# Reading an antibody interface on a cytidine deaminase

Near the beginning of this target's chain sits a glutamate, an acidic residue on a helix, with three heavy-chain side chains of the starting antibody resting against it. What kinds of neighbors suit such a site?

The target is cytidine deaminase from Halorussus, possibly one domain of it; enzymes of this family convert cytidine to uridine. The binder is an antibody Fv, with a heavy chain (HC) and a light chain (LC). No binding measurements inform what follows: structures and outcomes alike are computed, and whether any design really binds is unknown.

Target sequence: MDELIDAAREVQDDAHVPYSDYPVGAALRTADGSVYVGCNIENANYSNSLHAEEVAIAEAVKEGHREFDALAVSSARRDGVTPCGMCRQTLAEFCDDDLPVVCDEGDDTTTYTLGQLLPDTITEEMLE

Starting binder, the first parent sequence: VH: DVQLQESGPSLVKPSQTLSLTCSVTGDSIERTIWSWIRKFPGNRLEYMGYVFYRDLTFYNPSLKSRISITRDTSKNQYYLDLNSVTTEDTATYYCANLPKGYWGQGTLVTVSA VL: DIVLTQSPATLSVTPGNSVSLSCRASQSDFIRIHWYQQKSHESPRLLIKANSKLQSGIPSRFSGSGSGTDFTLSINSVETEDFGMYFCQQDFSSPPTFGGGTKLEIK

Folding the sequences together gives this model.
């Protein structure tokens, strides 16, 4: 897990965040141990910005991965960094509720499960 | 098939630097964690450290001032340097990728005058 | 560091009988246990990943279970090729740590 935090911290420096000045990095580990990273990319329509977690999972899925075992999210800002609702829904498409998500806020880290972060996520059961 | 192979000296004198190479074939070292692990007499395993994405490293605090792990992705190799060795560093040294379950065959390094 | 305590240190068994090997973690948060077999003069071999995921090429008589702080490797109907050392390992928290091992030997 600490290796994912380190990768997320590193990649957030590549973020494009001219509107919020709130860089976010993400590191996603596949079940086979490969790591994919992402950083946020903002545009003037903030609601359509690309999120770090989604950038990471998009690359992993593009390369054929469908199973994941951990996620780290990091921001140097102290405003609290957890996956957003849309990111949580995208993660839920491929990941179980027990997926560990480490949220790094600089001096402190907190570990959640995906299920703890996504109580309102649309599930396969809800779509039946 | 993926293979990991340790190479380096089998005998090192106290106070010298132990230097080992892990050569990896059948997979790229770019995206996963590549580790050094040692097994002491008496079957105790100790995780020494890793090298990873963008050359990020982790070193076990018990070794922090003495250990360096580096990689050369163009050669698909990674390296261990352990400085200022003593007889307590006598062990079988393995290179490994723990998430994928890959281990080298191990190399016994004896530290003796 | 997360300490993994394996018990018993030595387990004697007659081939054909079933056994369970214990691994206890010093912390319960998000620990997932991997199980390795190491025979004399061989490298460790990954048997079970993340508590219960049987690895490719590993016989189905091996299984893993547990959660929280208590984890178990089970071998149903032990065969002579199964004798050797067994280690549990965690890699959730740094540094990754190993248990002290259980030696499985013929009774």

Residues are numbered sequentially along each chain, not by an antibody scheme. The glutamate is target E3, touched by HC I33, Y50 and F52. Around it, the modelled heavy chain also reaches acidic E10, D14 and E59 and the strand residues G33 to V37. The light chain covers M1, D2 and the strand residues P100 and T111 to T113.

## Trial 1: HC K100→Y

Evaluate HC K100→Y: better binder, worse binder, or equivalent? K100 sits in CDR-H3, where it makes only slight contact with target D32 and S34.

Prediction: Worse binder. The model cannot place Y100 with confidence, so its new contacts are unknown. A likely reason is the loss of lysine's positive charge close to acidic D32.

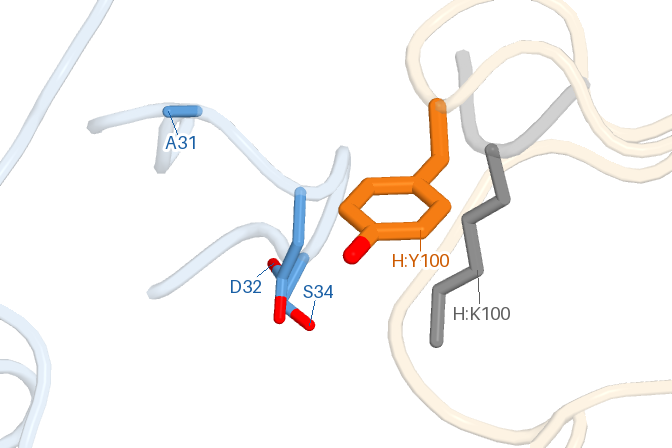
HC K100→Y beside target A31, D32 and S34, with the old side chain in gray, the new one in orange and the target's residues in blue. Only one of the repeated predictions is pictured each time, with dashes for its possible hydrogen bonds; some don't hold up in repeat predictions, and the text doesn't count them.

## Trial 2: HC I33→K, LC F30→Y and LC F92→G

Would the variant with all three mutations be preferred over the parent sequence for engaging the target? HC I33, in CDR-H1, rests against E3. LC F30, in CDR-L1, covers T111, Y112 and T113. LC F92, in CDR-L3, lies against M1, P100 and T111, and its backbone hydrogen-bonds with that of M1.

Prediction: No, the parent sequence binds better. None of the three new residues has a reliable modelled position. Glycine has no side chain to replace the phenylalanine ring, which may contribute to the loss, but the trial cannot divide the blame.

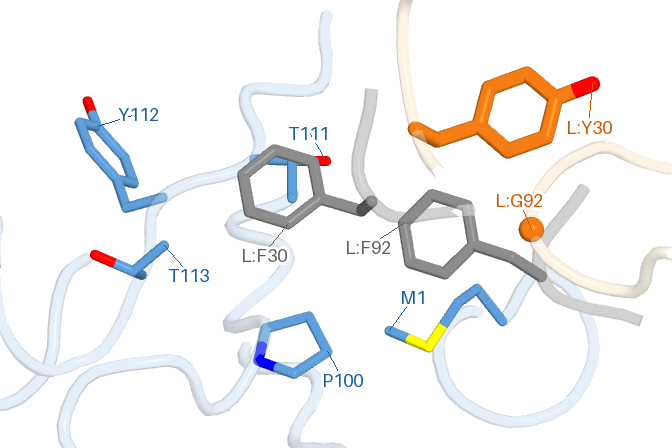
LC F30→Y and LC F92→G, laid onto the earlier design's pose, with target M1, P100, T111, Y112 and T113.

## Trial 3: HC R31→I and LC F30→N

If the binder carried HC R31→I and LC F30→N, would its binding to the target get stronger? HC R31, in CDR-H1, hydrogen-bonds to the backbone of V35 through both its own backbone and its side chain, lies against Y36, and forms a salt bridge with E59. LC F30 still covers T111, Y112 and T113.

Prediction: No, it would weaken instead. Neither replacement settles into a dependable modelled position. Isoleucine carries no charge to pair with E59, a plausible part of the cost, though the light-chain mutation may share it.

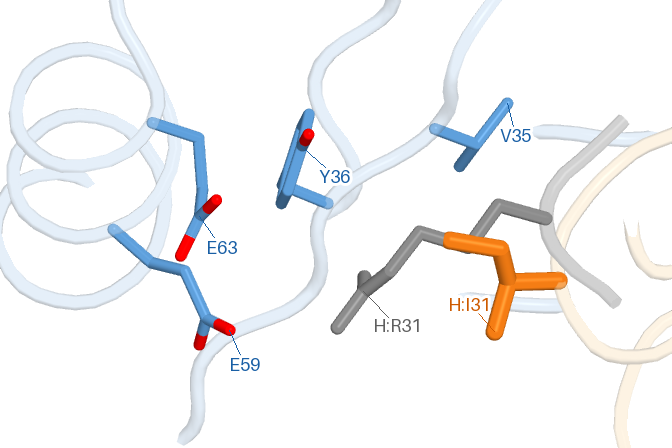
HC R31→I beside target V35, Y36, E59 and E63.

## Trial 4: HC K100→D

Is HC K100→D an upgrade? The parent sequence still has K100 in CDR-H3, lightly touching D32 and S34.

Prediction: No, a downgrade. The position of D100 is uncertain in the model. The probable problem is charge: aspartate puts a negative group near D32, where lysine offers a positive one. Trial 1, which only removes the positive charge, points the same way.

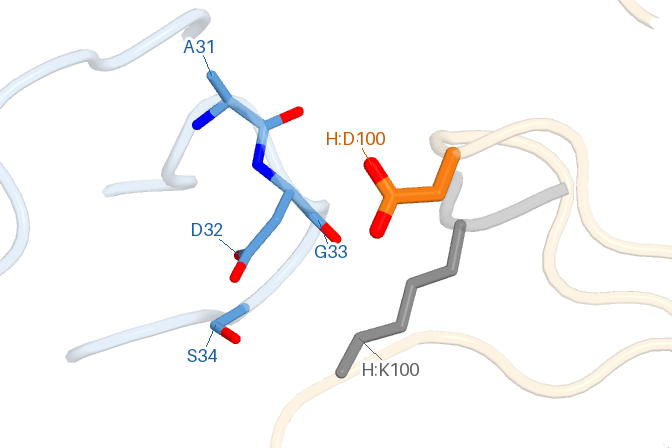
HC K100→D beside target A31, D32, G33 and S34.

## Trial 5: HC R31→Y, HC Y50→N and LC F30→M

Should I prioritize this triple mutant when choosing which binders to make? HC R31 bonds to V35, lies against Y36 and pairs with E59. HC Y50, in CDR-H2, rests against E3. LC F30 covers T111, Y112 and T113.

Prediction: No, deprioritize it; binding falls, and by a large margin. The model gives no trustworthy placement for any of the three new side chains. Tyrosine, like isoleucine before it, lacks the positive charge that pairs with E59, which may explain part of the drop. The other two mutations cannot be cleared or blamed.

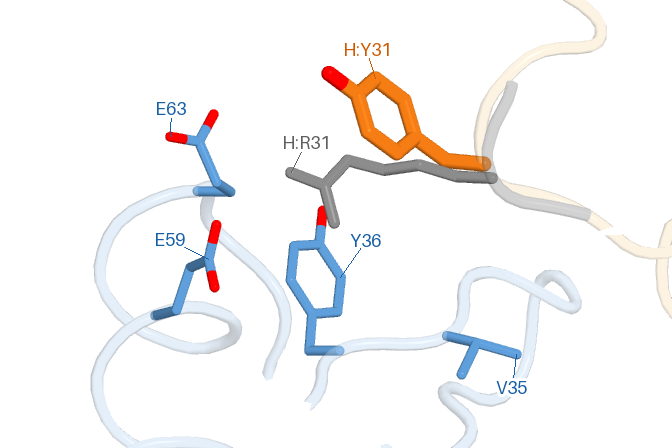
HC R31→Y beside target V35, Y36, E59 and E63.

## Trial 6: LC P96→Y

True or false: the LC P96→Y variant would outperform the parent sequence in binding the target. P96 is in CDR-L3 and has no steady contact with the target.

Prediction: True, it would outperform it. Y96 hydrogen-bonds to E3, and the likely gain is a polar hydroxyl where proline has none. Nearby, HC T32 trades its contact with S34 for a side-chain hydrogen bond to the backbone of G33, while LC S94 loses a hydrogen bond to D2. P96→Y is carried forward in the new parent sequence.

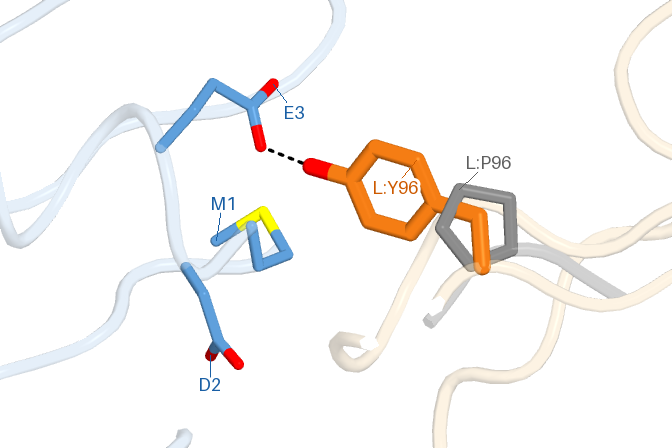
LC P96→Y beside target M1, D2 and E3.

## Trial 7: LC S93→N

Evaluate LC S93→N: better binder, worse binder, or equivalent? S93, in CDR-L3, just grazes D2.

Prediction: Equivalent, or close to it. N93 grazes D2 in the same way, and swapping one small polar residue for another at the edge of the contact plausibly changes little. HC T32 returns to S34 and gives up its bond to G33. The parent sequence stays as it was.

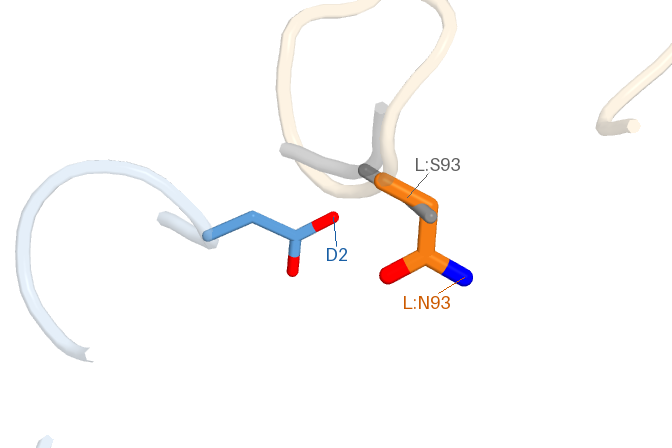
LC S93→N beside target D2.

## Trial 8: HC R54→T and LC D91→N

Would the variant with HC R54→T and LC D91→N be preferred over the parent sequence for engaging the target? HC R54, in CDR-H2, lies against E10 and forms a salt bridge with D14. LC D91, in CDR-L3, shares a backbone-to-backbone hydrogen bond with M1.

Prediction: No, the parent sequence binds much better. Both new residues are left without a confident position. Threonine cannot supply arginine's positive charge opposite E10 and D14, a likely contributor to the large loss, but the share due to D91→N is unresolved.

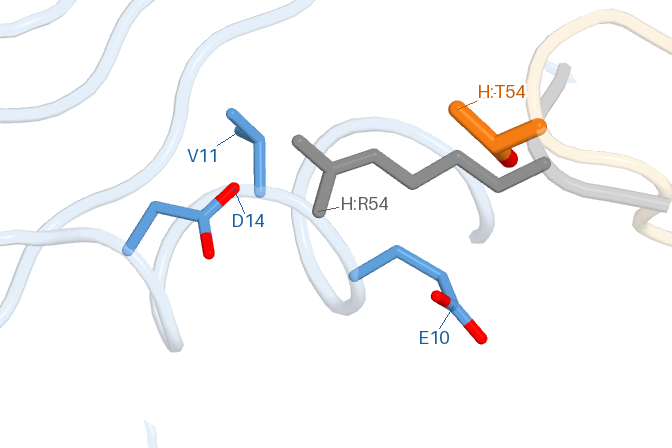
HC R54→T beside target E10, V11 and D14.

## Trial 9: HC T32→S

If the binder carried HC T32→S, would its binding to the target get stronger? T32, in CDR-H1, uses its side chain to hydrogen-bond to the backbone of G33.

Prediction: No, binding would stay about the same. S32 keeps that hydrogen bond, which fits the fact that serine retains a hydroxyl. HC K100 also gains a hydrogen bond to S34, without a clear predicted benefit. The mutation is not carried forward.

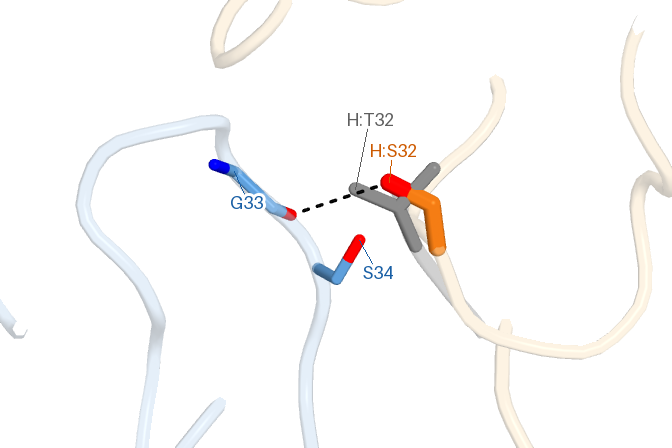
HC T32→S beside target G33 and S34.

## Trial 10: HC Y50→N, HC L56→I and LC S94→G

Is this triple mutant an upgrade? HC Y50 rests against E3, and HC L56, also in CDR-H2, against D6. LC S94, in CDR-L3, touches D2 and hydrogen-bonds to it through its own backbone.

Prediction: No, a downgrade. Some contacts look richer: N50 hydrogen-bonds to E3, and I56 reaches D6, A7 and E10. HC T32 now touches G33 and S34, and HC F58 meets D2. Yet G94 only skims D2, and three other contacts vanish: T32's bond to G33, I33 against E3, and Y53 against A7. These scattered losses may outweigh the gains, but no single mutation can be held responsible.

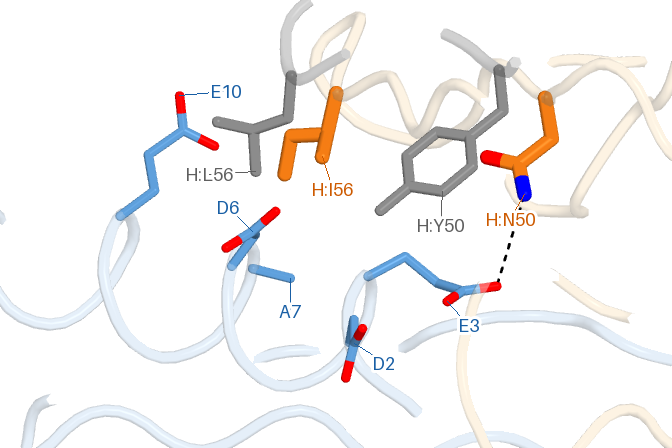
HC Y50→N and HC L56→I beside target D2, E3, D6, A7 and E10.

## Trial 11: LC F92→Y and LC S94→N

Should I prioritize the LC F92→Y and S94→N pair when choosing which binders to make? F92 lies against M1 and shares a backbone-to-backbone hydrogen bond with it. S94 touches D2 and bonds to it through its backbone.

Prediction: Yes, prioritize it; binding rises. Y92 stays against M1 and hydrogen-bonds to T111, though the backbone bond to M1 is no longer seen. N94 keeps both of its predecessor's contacts, and Y96 adds a side-chain hydrogen bond to the backbone of M1. Tyrosine's combination of ring and hydroxyl may help, although the pair is not separated. Both mutations join the parent sequence.

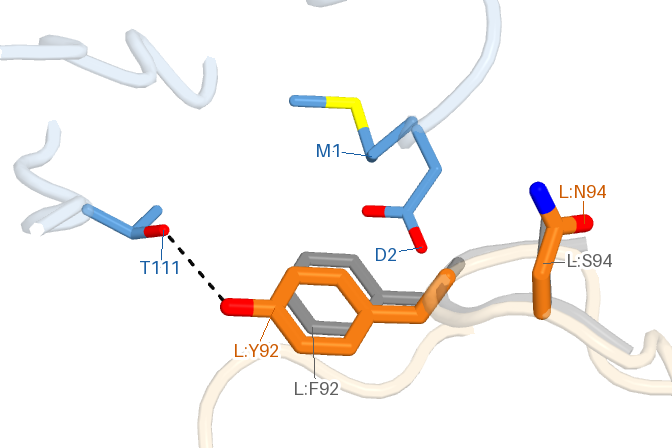
LC F92→Y and LC S94→N beside target M1, D2 and T111.

## Trial 12: HC I33→V, HC P99→H and LC Y92→W

True or false: the variant with these three mutations would outperform the parent sequence in binding the target. HC I33 rests against E3, and HC P99, in CDR-H3, against G33. LC Y92 lies against M1 and hydrogen-bonds to T111.

Prediction: True, it would outperform it. V33 keeps the contact with E3. H99 hydrogen-bonds to E3 and lies against R29. W92 covers M1, P100, V102 and T111, and regains the backbone bond with M1. HC T32 moves from its bond with G33 to contact with S34, and Y96 loses its bond to M1. Tryptophan's larger aromatic surface is one plausible source of the gain, but the three are untested apart. All are carried forward.

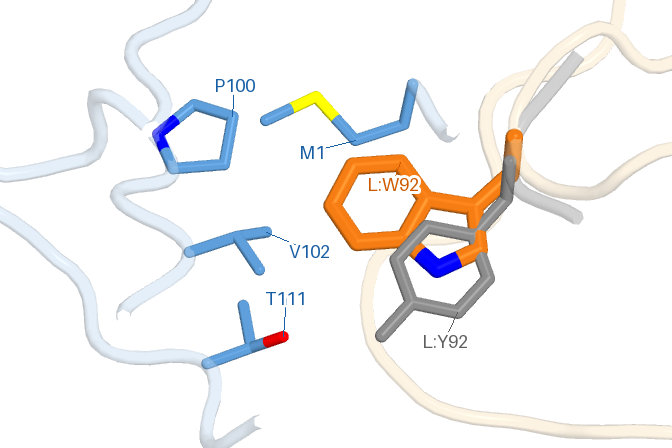
LC Y92→W beside target M1, P100, V102 and T111.

## Trial 13: HC T32→S

Evaluate HC T32→S, now in a changed parent sequence: better binder, worse binder, or equivalent? Here T32 lies against G33 and S34.

Prediction: Better binder. S32 itself touches G33 only faintly. HC K100 now lies against G33 and hydrogen-bonds to S34, while R31 loses its side-chain bond to the backbone of V35. Serine's smaller size may suit this background. The K100 bond to S34 alone is a poor explanation, since it also appears in trial 9 without a clear gain. T32→S is now carried forward.

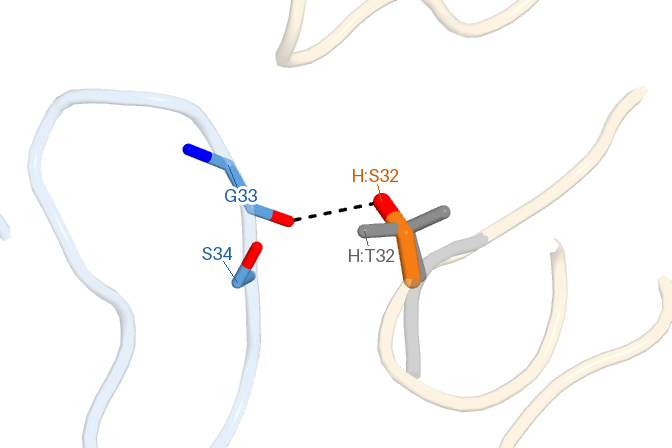
HC T32→S beside target G33 and S34.

## Trial 14: HC F52→L

Would the HC F52→L variant be preferred over the parent sequence for engaging the target? F52, in CDR-H2, lies against E3, A7 and V35.

Prediction: No, the parent sequence binds better. L52 keeps E3 but loses A7 and V35, probably because leucine is smaller and lacks the aromatic ring.

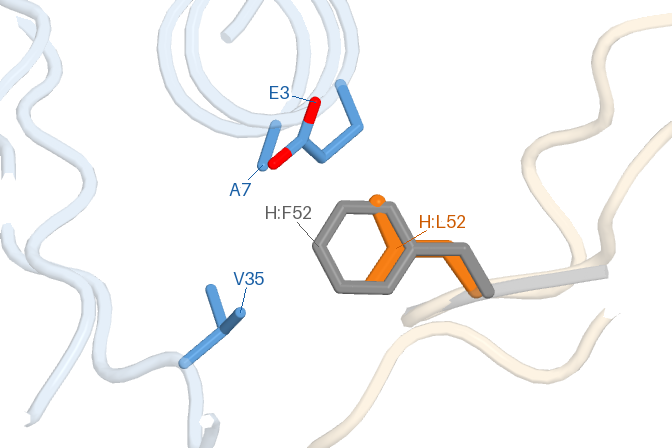
HC F52→L beside target E3, A7 and V35.

## The overall best design

The best design is the one from trial 13. It differs from the start by HC T32→S, I33→V and P99→H, and LC F92→W, S94→N and P96→Y, and it is predicted to bind far better than the start.

Final binder: VH: DVQLQESGPSLVKPSQTLSLTCSVTGDSIERSVWSWIRKFPGNRLEYMGYVFYRDLTFYNPSLKSRISITRDTSKNQYYLDLNSVTTEDTATYYCANLHKGYWGQGTLVTVSA VL: DIVLTQSPATLSVTPGNSVSLSCRASQSDFIRIHWYQQKSHESPRLLIKANSKLQSGIPSRFSGSGSGTDFTLSINSVETEDFGMYFCQQDWSNPYTFGGGTKLEIK

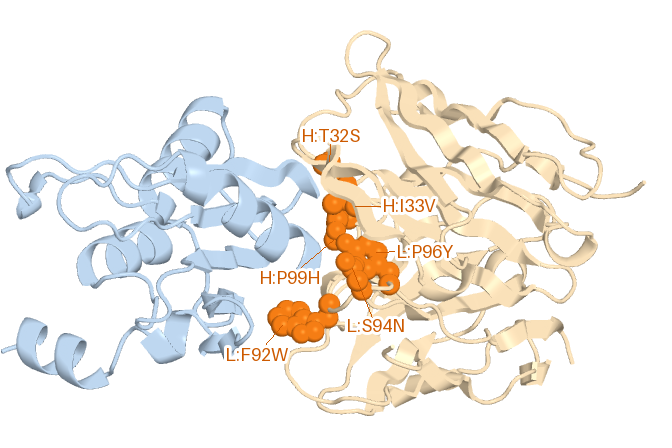
The whole final complex, with the target in pale blue, the binder in pale orange, and the side chains that differ from the start as orange spheres.

## What this target wants from a binder

The predictions favor positive charge facing the target's acidic patches. The clearest case is HC K100, where two single mutations both weaken predicted binding; in the final model it forms a salt bridge with D32. HC R31 opposite E59 and HC R54 opposite E10 and D14 fit the same pattern, though their replacements are only tried alongside other mutations.

Around E3, the predictions favor a mix of aromatic, small hydrophobic and hydrogen-bonding side chains. HC F52 looks best left as phenylalanine, and LC Y96 is a gain on its own. HC H99 and V33 arrive together in a better design, so their separate worth is open. Asparagine at HC 50 appears only in weaker combinations, which makes tyrosine the safer choice.

Next to M1, LC 92 appears to want a large aromatic residue: tyrosine and tryptophan both feature in improved designs, glycine in a weaker one. At LC 94, asparagine appears in a better combination and glycine in a worse one. LC F30 is best kept for now, since all three replacements sit in weaker groups, none tested alone. LC 93 seems indifferent to serine or asparagine, and the value of serine at HC 32 depends on its surroundings.

What the predictions advise against is removing or reversing the positive charge at HC 100, trimming the ring at HC 52, and judging a mutation by its contact list alone.